The binder covered a patch on a NUDIX hydrolase from the Terrabacteria group made mostly of loops, with contributions from strands and a short helical stretch. It was a mixed surface, with proline, valine and leucine side chains lying near acidic ones.

Target sequence: MSAGSTETVNSNHIDDSPRARCVASVLIKGDRVLLVKRQPHRRVYPDLWDLPGGHIEGNESPEEALRREAREELGIDVEEYHELGTVLDPVEPADIIVFAITTWHGEPTNAAPDEHSEIDWFTQGKLPESAALDCYRKEVTETLTAART

Starting binder, an 89-residue helical miniprotein: MSEEEKEEKELKKSFKEVQKLLERMQEIREKVEKGEKVSRKEVEELEKSFDEWEEKYKEILEKFGQTSLLRYFDKNMKKFMKWINKQLQ

Here is the predicted structure of the unmutated complex.
């Protein structure tokens, strides 16, 4: 018997951080944004176009995670960037800090082929219909619009 | 509170509620994978909760451009129901 089975003490220990923190990148080149296509075998949003990004790990800052993920997924070194805001993904419980990246060193490649089947550049008018992108549509479209002016 | 702020709060609420429904769906899937008994009542209650969630939030989700997300949830639930009904035969 456990009189305290309804208490939240167990959830308060190691698992007290119920919400993951992530970063996502809006890489802008001219009038285009870089997207990655999630591998079909992934549990969440399989086979859908998404922004590059991932979880903030350990004690790294959001900016450190941004740079690490860009290197890991795209093989690039971020140079100029700015924060666009924070969004919530309803499928994976995470707060996602979204950055625009305007300059970088290197040529983006699919550096994480176990996670992504391809990468490609899209203009605003050709953005794919993707559930993974819906939470970011404002950030992406505003960034593309600003780049044209 | 501005109208836009009220609507953004409602959108966030919809996301938190559906996250709980997805957790319930995953719990049922795990029970089946472990060979544990899952009742039709549990499955029907989940489906009803999802239908109620969709009815409550569809308009705000559409207003904020979450149309692909709505279709994703509909497909996910239909796929789950097809799978679970086969398991319960």
């Amino acid at each position: 018997m456990s009189a305290g089975s309804t208490e939240t003490v167990n959830s308060n220990h190691i698992d007290d951080s119920p919400r993951a923190r992530c970063v996502a990148s809006v890489l802008i080149k001219g009038d285009r944004v870089l997207l990655v296509k999630r591998q079909p075998h992934r549990r969440v949003y399989p086979d859908l176009w998404d922004l590059p990004g991932g979880h903030i790990e350990g004690n790294e800052s959001p900016e450190e995670a941004l740079r690490r993920e860009a290197r890991e997924e795209l093989g690039i070194d971020v140079e100029e960037y700015h924060e666009l805001g924070t969004v919530l993904d309803p499928v994976e419980p995470a707060d996602i800090i979204v950055f625009a990246i305007t300059t970088w060193h290197g040529e983006p490649t699919n550096a994480a082929p176990d996670e992504h089947s391809e990468i490609d550049w899209f203009t605003q008018g050709k953005l794919p219909e993707s559930a993974a992108l819906d939470c970011y549509r404002k950030e992406v479209t505003e960034t593309l619009t600003a780049a044209r002016t | 509170m501005s109208e836009e702020e009220k609507e953004e709060k409602e959108l966030k609420k919809s996301f938190k509620e559906v996250q709980k429904l997805l957790e319930r769906m995953q719990e049922i899937r795990e029970k089946v994978e472990k060979g544990e008994k899952v009742s039709r009542k549990e499955v029907e209650e989940l489906e009803k909760s999802f239908d109620e969630w969709e009815e409550k939030y569809k308009e705000i989700l559409e207003k904020f451009g979450q149309t692909s997300l709505l279709r994703y949830f509909d497909k996910n639930m239909k796929k789950f129901m097809k799978w679970i009904n086969k398991q319960l035969q």

At the start, the binder's first helix lay across target Leu88, Pro90, Val91 and Pro93, while its third reached target Tyr45, Leu48 and the stretch from Glu129 to Asp134. Every structure and binding effect here was computed, and however plausible, none was measured.

## Step 1: F73I

Binder Phe73, in the third helix, packed against target Pro90 and Val91. The F73I variant's predicted grip on the target was tighter than before, and it became the running best. Ile73 made no steady contact, so the contacts did not explain the gain; perhaps the smaller side chain let its neighbours settle.

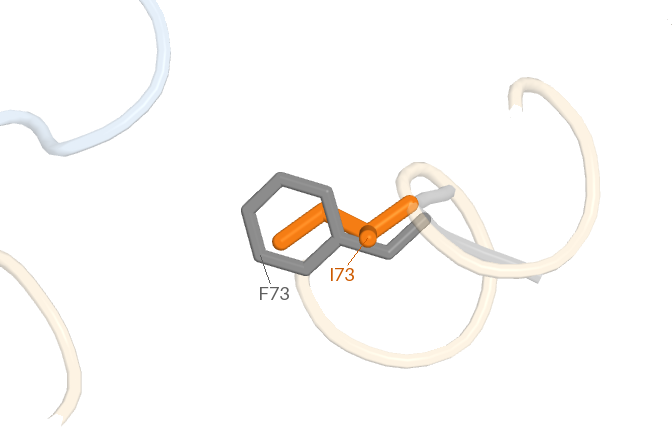
F73I, with the old binder overlaid on the new pose and no target residue near enough to draw; close-ups show old side chains in gray, new ones in orange and target residues in blue. Only one of the repeated predictions is pictured each time, with dashes for its possible hydrogen bonds; a bond that most other predictions lack is treated as absent in the text.

## Step 2: K48H

Binder Lys48, in the second helix, had no steady target contact. For K48H, predicted affinity was similar to that of the running best, which stayed in place. Histidine found no partner either.

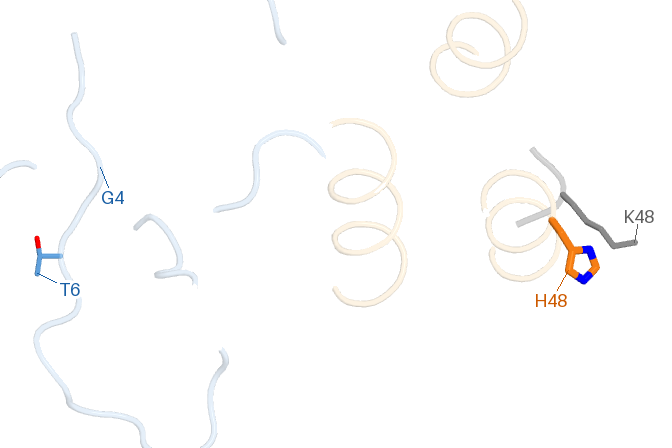
K48H, with target Gly4 and Thr6.

## Step 3: R24Y

Binder Arg24 sat in the first helix without engaging the target. The variant's modelled binding paralleled the running best, and it was not kept. The tyrosine ring had nothing to pack on.

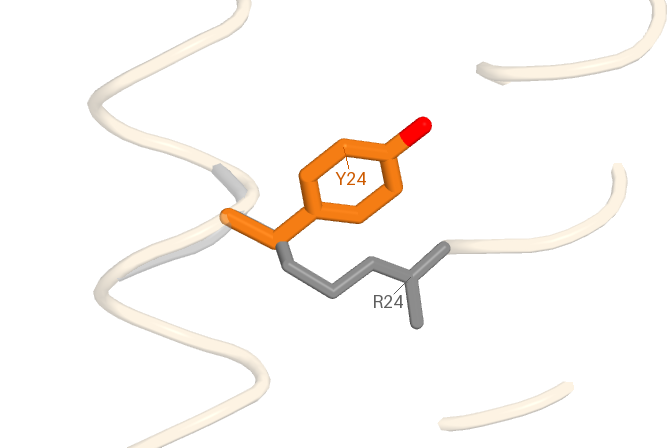
R24Y, with the old binder overlaid on the new pose and no target residue within drawing range.

## Step 4: L22F

Binder Leu22, in the first helix, rested on target Val91. Introducing L22F lowered the predicted affinity, so leucine stayed. Phenylalanine still touched Val91 but gained nothing, and its larger, rigid ring may have fitted less comfortably.

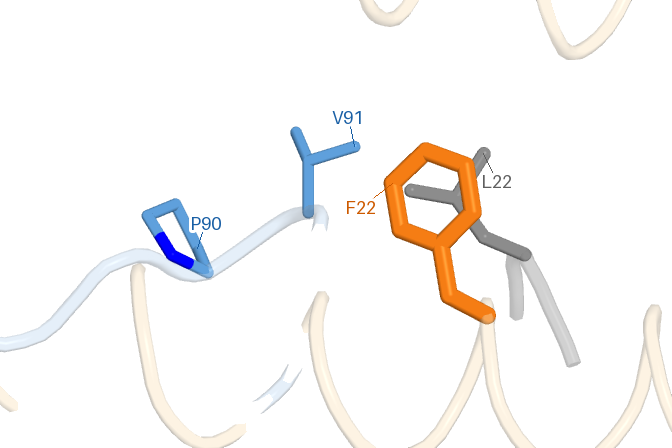
L22F, with target Pro90 and Val91.

## Step 5: K20M

Binder Lys20, also in the first helix, made no lasting contact. With K20M, computed binding stayed put, as did the running best. Methionine likewise remained clear of the target.

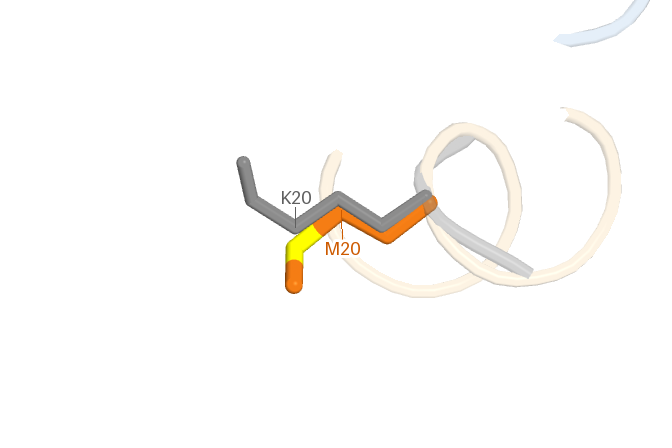
K20M, with the old binder overlaid on the new pose and no target residue close enough to show.

## Step 6: K16A

Binder Lys16, in the first helix, lay near target Arg19, positive beside positive. The K16A variant's predicted grip was looser than before, and it was dropped. Alanine touched nothing and the pose shifted, separating binder Phe15, Val18 and Leu69 from target Leu88, Pro90 and Asp134, respectively. That lost packing may have outweighed any relief of repulsion.

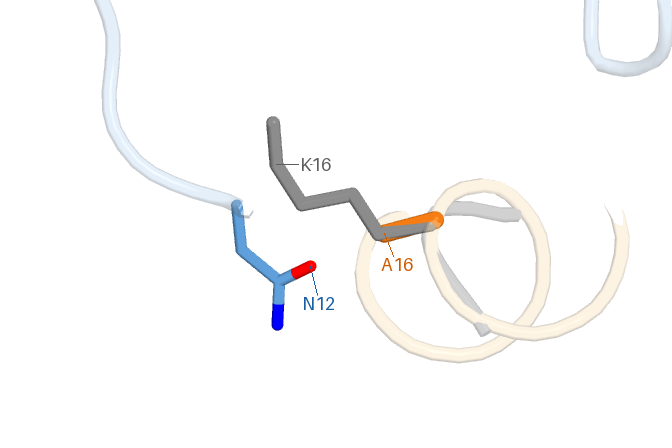
K16A, with target Asn12 and the old binder overlaid on the new pose.

## Step 7: L21P, E23P, R24F and S68D

In the binder's first helix, Leu21 and Arg24 were free of the target and Glu23 grazed its Pro93. In the third, Ser68 packed on target Ser130 and Ala131, and its backbone hydrogen-bonded to Asp134. Predicted affinity was far lower than for the running best, and the set was discarded.

No reliable pose emerged. Two prolines could have broken the helix, and Asp68 would have put negative charge near target Asp134 and Glu129, but these effects could not be separated.

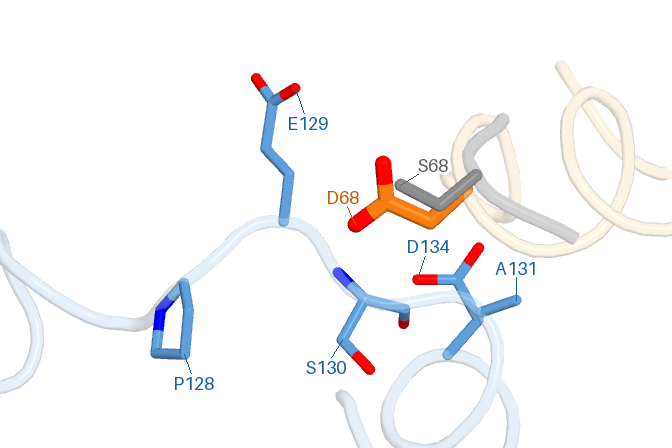
S68D, laid onto the earlier design's pose, with target Glu129, Ser130, Ala131 and Asp134.

## Step 8: K48Q

Binder Lys48, still without a partner, was changed to glutamine. Modelled binding matched the running best, so lysine remained. Gln48 made no contact, and a new hydrogen bond elsewhere, from binder Gln19 to target Arg19, brought no evident benefit.

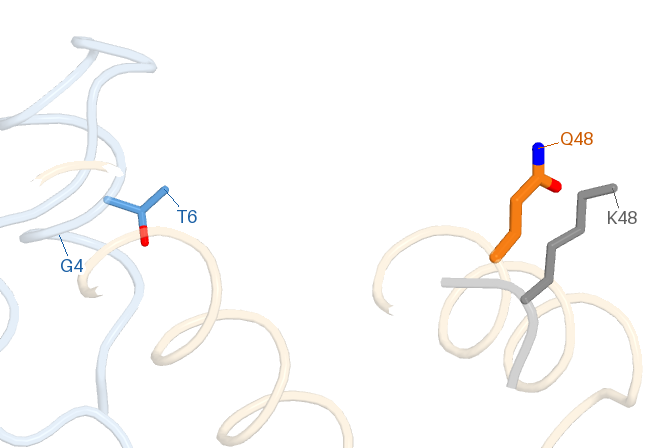
K48Q, with target Gly4 and Thr6.

## Step 9: R24N

Binder Arg24, which had no hold on the target, became asparagine. Introducing R24N left the predicted affinity about level, and it was not carried forward. Like tyrosine, asparagine stayed out of the interface.

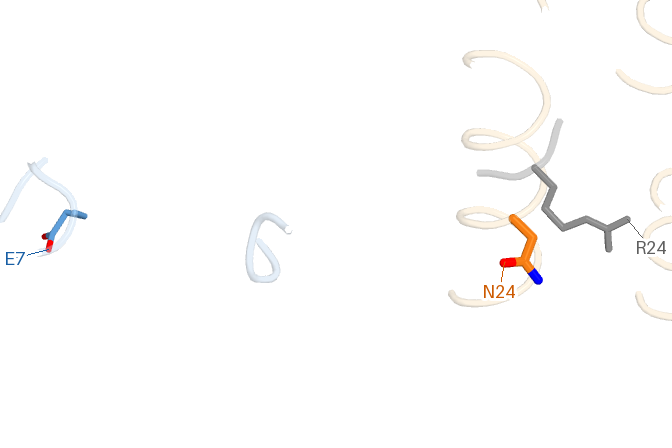
R24N, with target Glu7.

## Step 10: K12M

Binder Lys12, in the first helix, just brushed target Leu88. Computed binding held steady with K12M, leaving the running best unchanged. Methionine packed on Leu88 in a shifted pose, a sensible hydrophobic pairing that was apparently too peripheral to matter.

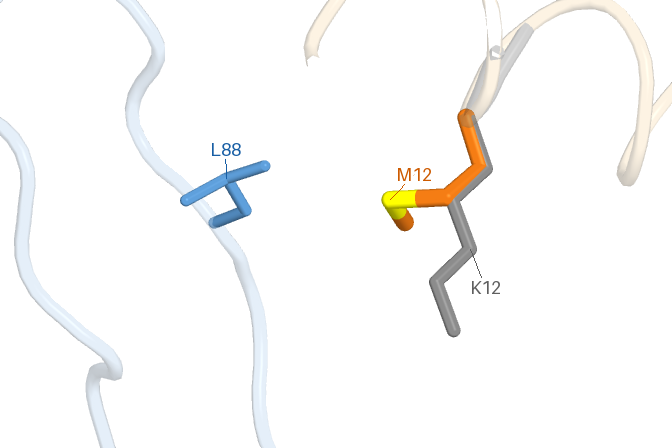
K12M, with target Leu88 and the old binder overlaid on the new pose.

## Step 11: K16E, K41E, S49A and Q66W

Binder Lys16 was near target Arg19, while Lys41 and Ser49 in the second helix had no steady contacts. Gln66, in the third, packed on target Asp134 and hydrogen-bonded to its backbone. The variant's predicted grip was no tighter or looser than before, and it was set aside.

Trp66 spread over target Pro90, Asp134 and Cys135, while the other new residues stayed unengaged. The pose moved, and binder Gln19 gained a hydrogen bond to the target's Pro90 backbone. However, binder Phe15, Val18 and Thr67 lost their contacts with target Leu88, Pro90 and Asp134, respectively. Gains and losses may have cancelled.

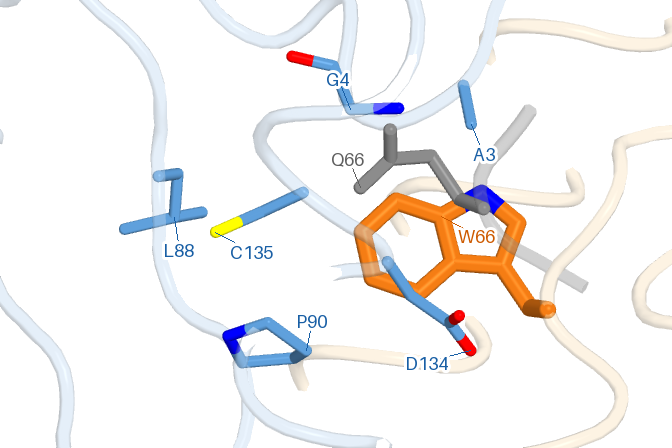
Q66W, with target residues including Leu88, Pro90, Asp134 and Cys135.

## Step 12: L21M, L22V, K41H and Y72I

Binder Leu21 and Lys41 were outside the interface, and Leu22 touched target Val91. Tyr72, in the third helix, packed among target Tyr45, Leu48, Val91 and Ala131 and hydrogen-bonded to the Tyr45 backbone. Predicted affinity fell far below the running best, and the variant was abandoned.

It had no dependable pose. Losing Tyr72 was the likeliest cause, since isoleucine has neither its reach nor its hydroxyl, though the other mutations could have contributed.

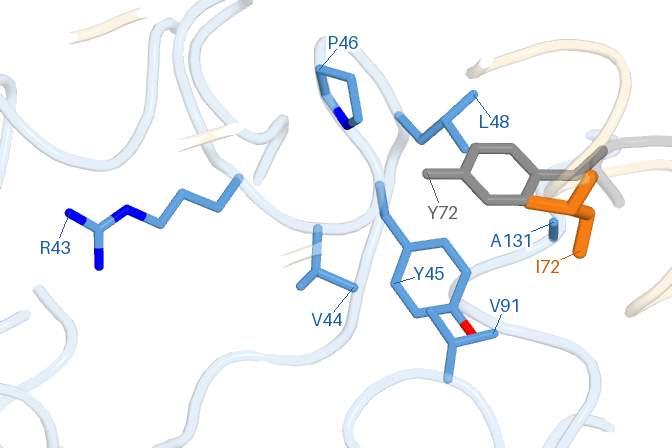
Y72I, with target residues including Tyr45, Leu48, Val91 and Ala131.

## Step 13: E45D

Binder Glu45, in the second helix, had no regular partner. The E45D variant's modelled binding was on a par with the running best, which was retained. Aspartate kept the charge and likewise touched nothing.

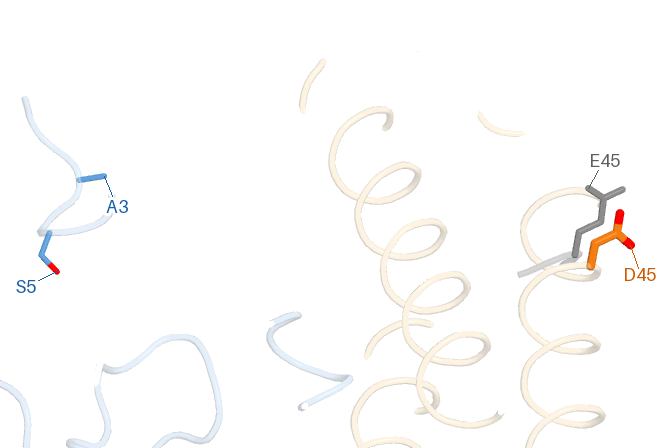
E45D, with target Ala3 and Ser5.

## Step 14: Q66F

Binder Gln66 still lay against target Asp134, hydrogen-bonded to its backbone. Introducing Q66F raised the predicted affinity by a large margin, giving a new running best.

Phe66 gave up that bond but packed across target Pro90, Asp134 and Cys135. In the shifted pose, binder Gln19 hydrogen-bonded to the backbone of target Asp89 and Pro90, and binder Lys12 packed on Leu88, although binder Val18 left Pro90 and Leu69 lost its packing on Asp134. A flat ring probably covered this patch better than a polar amide. Tryptophan had reached the same residues without a net gain, perhaps because of its bulk or its accompanying mutations.

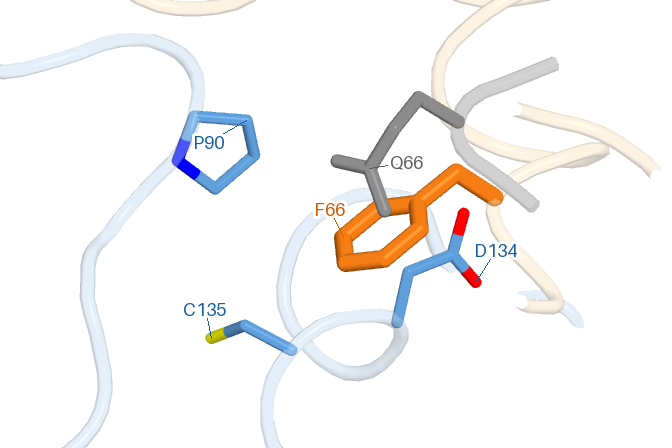
Q66F, with target Pro90, Asp134 and Cys135.

## Step 15: E23K

Binder Glu23, in the first helix, now had no steady contact. With E23K, computed binding stayed where it was, and glutamate was kept. Lysine also found no partner, which probably explained why reversing the charge mattered so little.

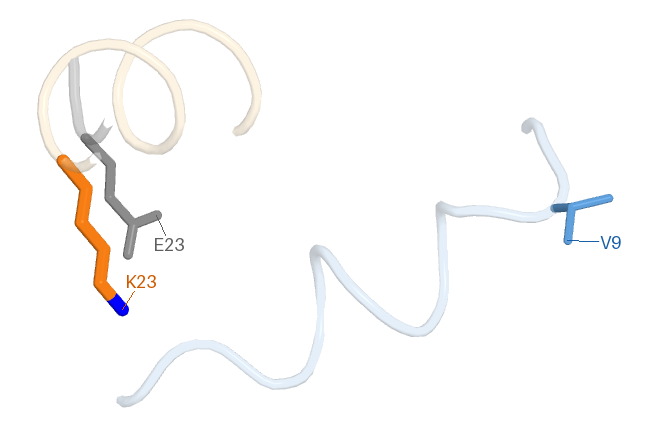
E23K, with target Val9.

## Step 16: K13W, F66I, T67R and S68H

Binder Lys13 was clear of the target. Phe66 covered target Pro90, Asp134 and Cys135, Thr67 grazed Asp134, and Ser68 sat on Ser130 and Ala131 with its backbone bonded to Asp134. The variant's predicted grip was far looser than before, and all four mutations were dropped.

Trp13 touched nothing, and Ile66 retained only Asp134. Arg67 and His68 both hydrogen-bonded to Asp134, and binder Glu8 gained a salt bridge to target Lys138, but binder Gln19 lost its bonds to the Asp89 and Pro90 backbone. Losing the ring at 66 or crowding position 68 may have outweighed the added contacts.

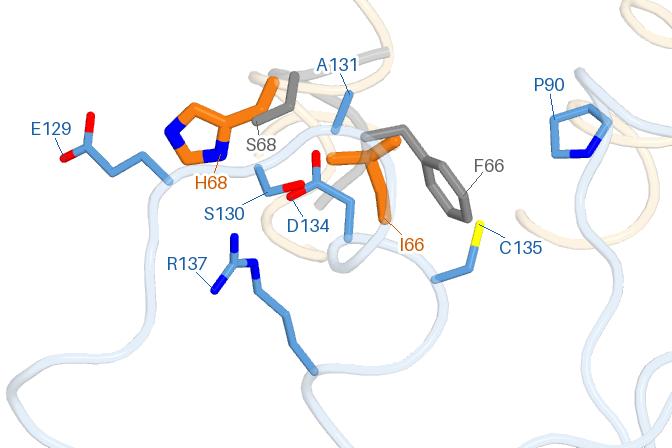
S68H and F66I, with target residues including Pro90, Glu129, Ala131, Asp134 and Cys135.

## Step 17: Q19A

Binder Gln19, in the first helix, hydrogen-bonded to the backbone of target Asp89, Pro90 and Glu92 and packed on Pro90, Val91 and Pro93. Predicted affinity for Q19A was lower than for the running best, so glutamine stayed. Alanine kept only Pro90, and as the pose moved, binder Phe66 slipped off that proline. New packing elsewhere apparently could not replace an amide able to bond to the loop's exposed backbone.

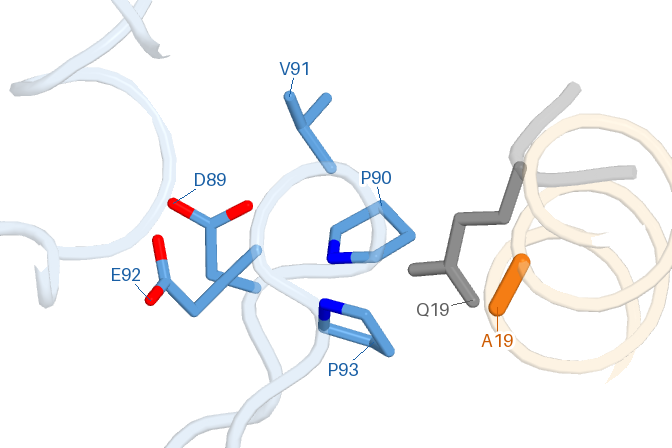
Q19A, with the target loop from Asp89 to Pro93.

## Step 18: F15L, K16E, F64E and K86E

Binder Phe15, in the first helix, packed on target Leu88 and Pro90, and Lys16 now hydrogen-bonded to the backbone of target Asp15. Binder Phe64 and Lys86, in the second and third helices, had no steady contacts. The variant's modelled binding outperformed the running best, and all four mutations were carried forward.

Leu15 kept both partners, Glu16 lightly touched target Arg19 and Leu88, and Glu64 and Glu86 touched nothing. The pose shifted: binder Val18 regained Pro90, Lys12 left Leu88, and Gln19 exchanged its Asp89 and Pro90 backbone bonds for one to target Arg19. A smaller residue at 15 or an acid near that arginine may have helped, but neither was tested alone, and K16E had also been part of the neutral step 11.

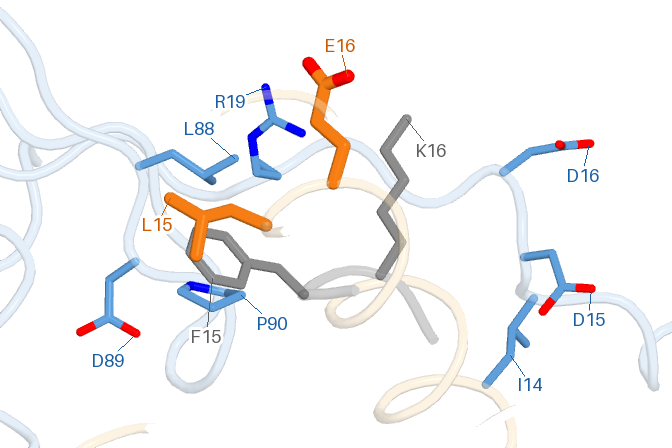
F15L and K16E, with target residues including Asp15, Arg19, Leu88 and Pro90.

## Step 19: E27N

Binder Glu27, in the first helix, lay near the similarly charged target Asp15. Introducing E27N kept the predicted affinity about the same, and the running best stood. Asparagine removed the like-charge pairing and made no contact, suggesting that any repulsion had been weak.

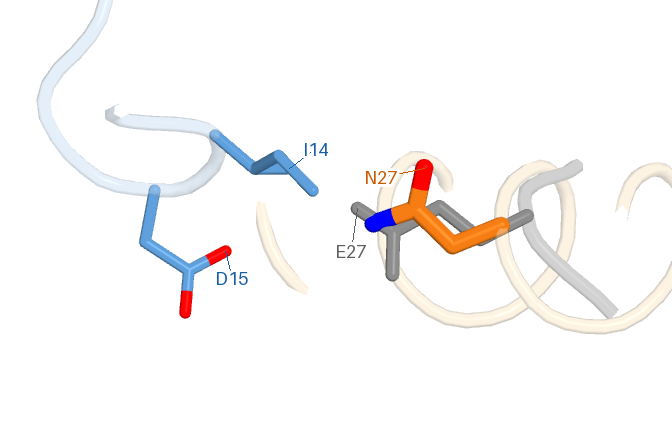
E27N, with target Ile14 and Asp15.

## What the target wanted

The best design overall came from step 18 and carried F15L, K16E, F64E, Q66F, F73I and K86E. It was predicted to bind far better than the start, with a confidently modelled interface.

Final sequence: MSEEEKEEKELKKSLEEVQKLLERMQEIREKVEKGEKVSRKEVEELEKSFDEWEEKYKEILEKEGFTSLLRYIDKNMKKFMKWINEQLQ

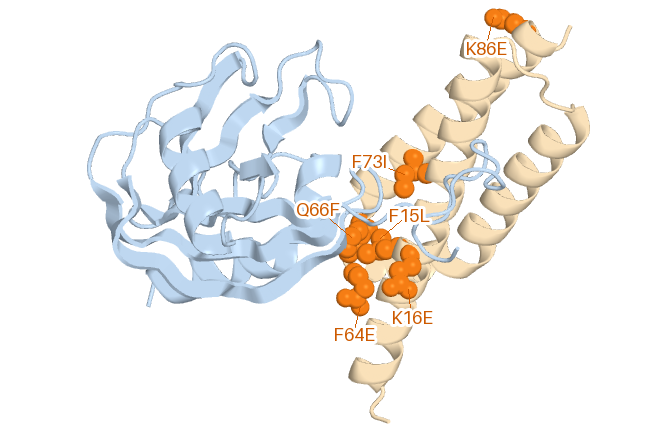
The final complex, with the target in pale blue, the binder in pale orange and side chains that differ from the start as orange spheres.

On the binder's first helix, the predictions favored moderate-sized hydrophobic residues, Leu15, Val18 and Leu22, over target Leu88, Pro90 and Val91, with glutamine at 19 to hydrogen-bond to the loop or to target Arg19.

On the third helix, they favored phenylalanine at 66 against target Asp134 and Cys135, the clearest single gain, and isoleucine at 73, which touched Val91 in the final model. The rest of that face was inherited: the backbone of binder residues 67 to 69 bonded to target Asp134, Leu69 packed on Tyr45 and Pro90, Arg71 paired with Glu129, and Tyr72 sat among Tyr45, Leu48, Val91 and Ala131.

The predictions argued against phenylalanine at binder position 22 and alanine at 16 or 19. Less certainly, because these came in groups, they disfavored helix prolines, isoleucine at 66 or 72, and an acidic or bulky replacement for the small Ser68. Single mutations at peripheral binder positions 12, 20, 23, 24, 27, 45 and 48 made little predicted difference.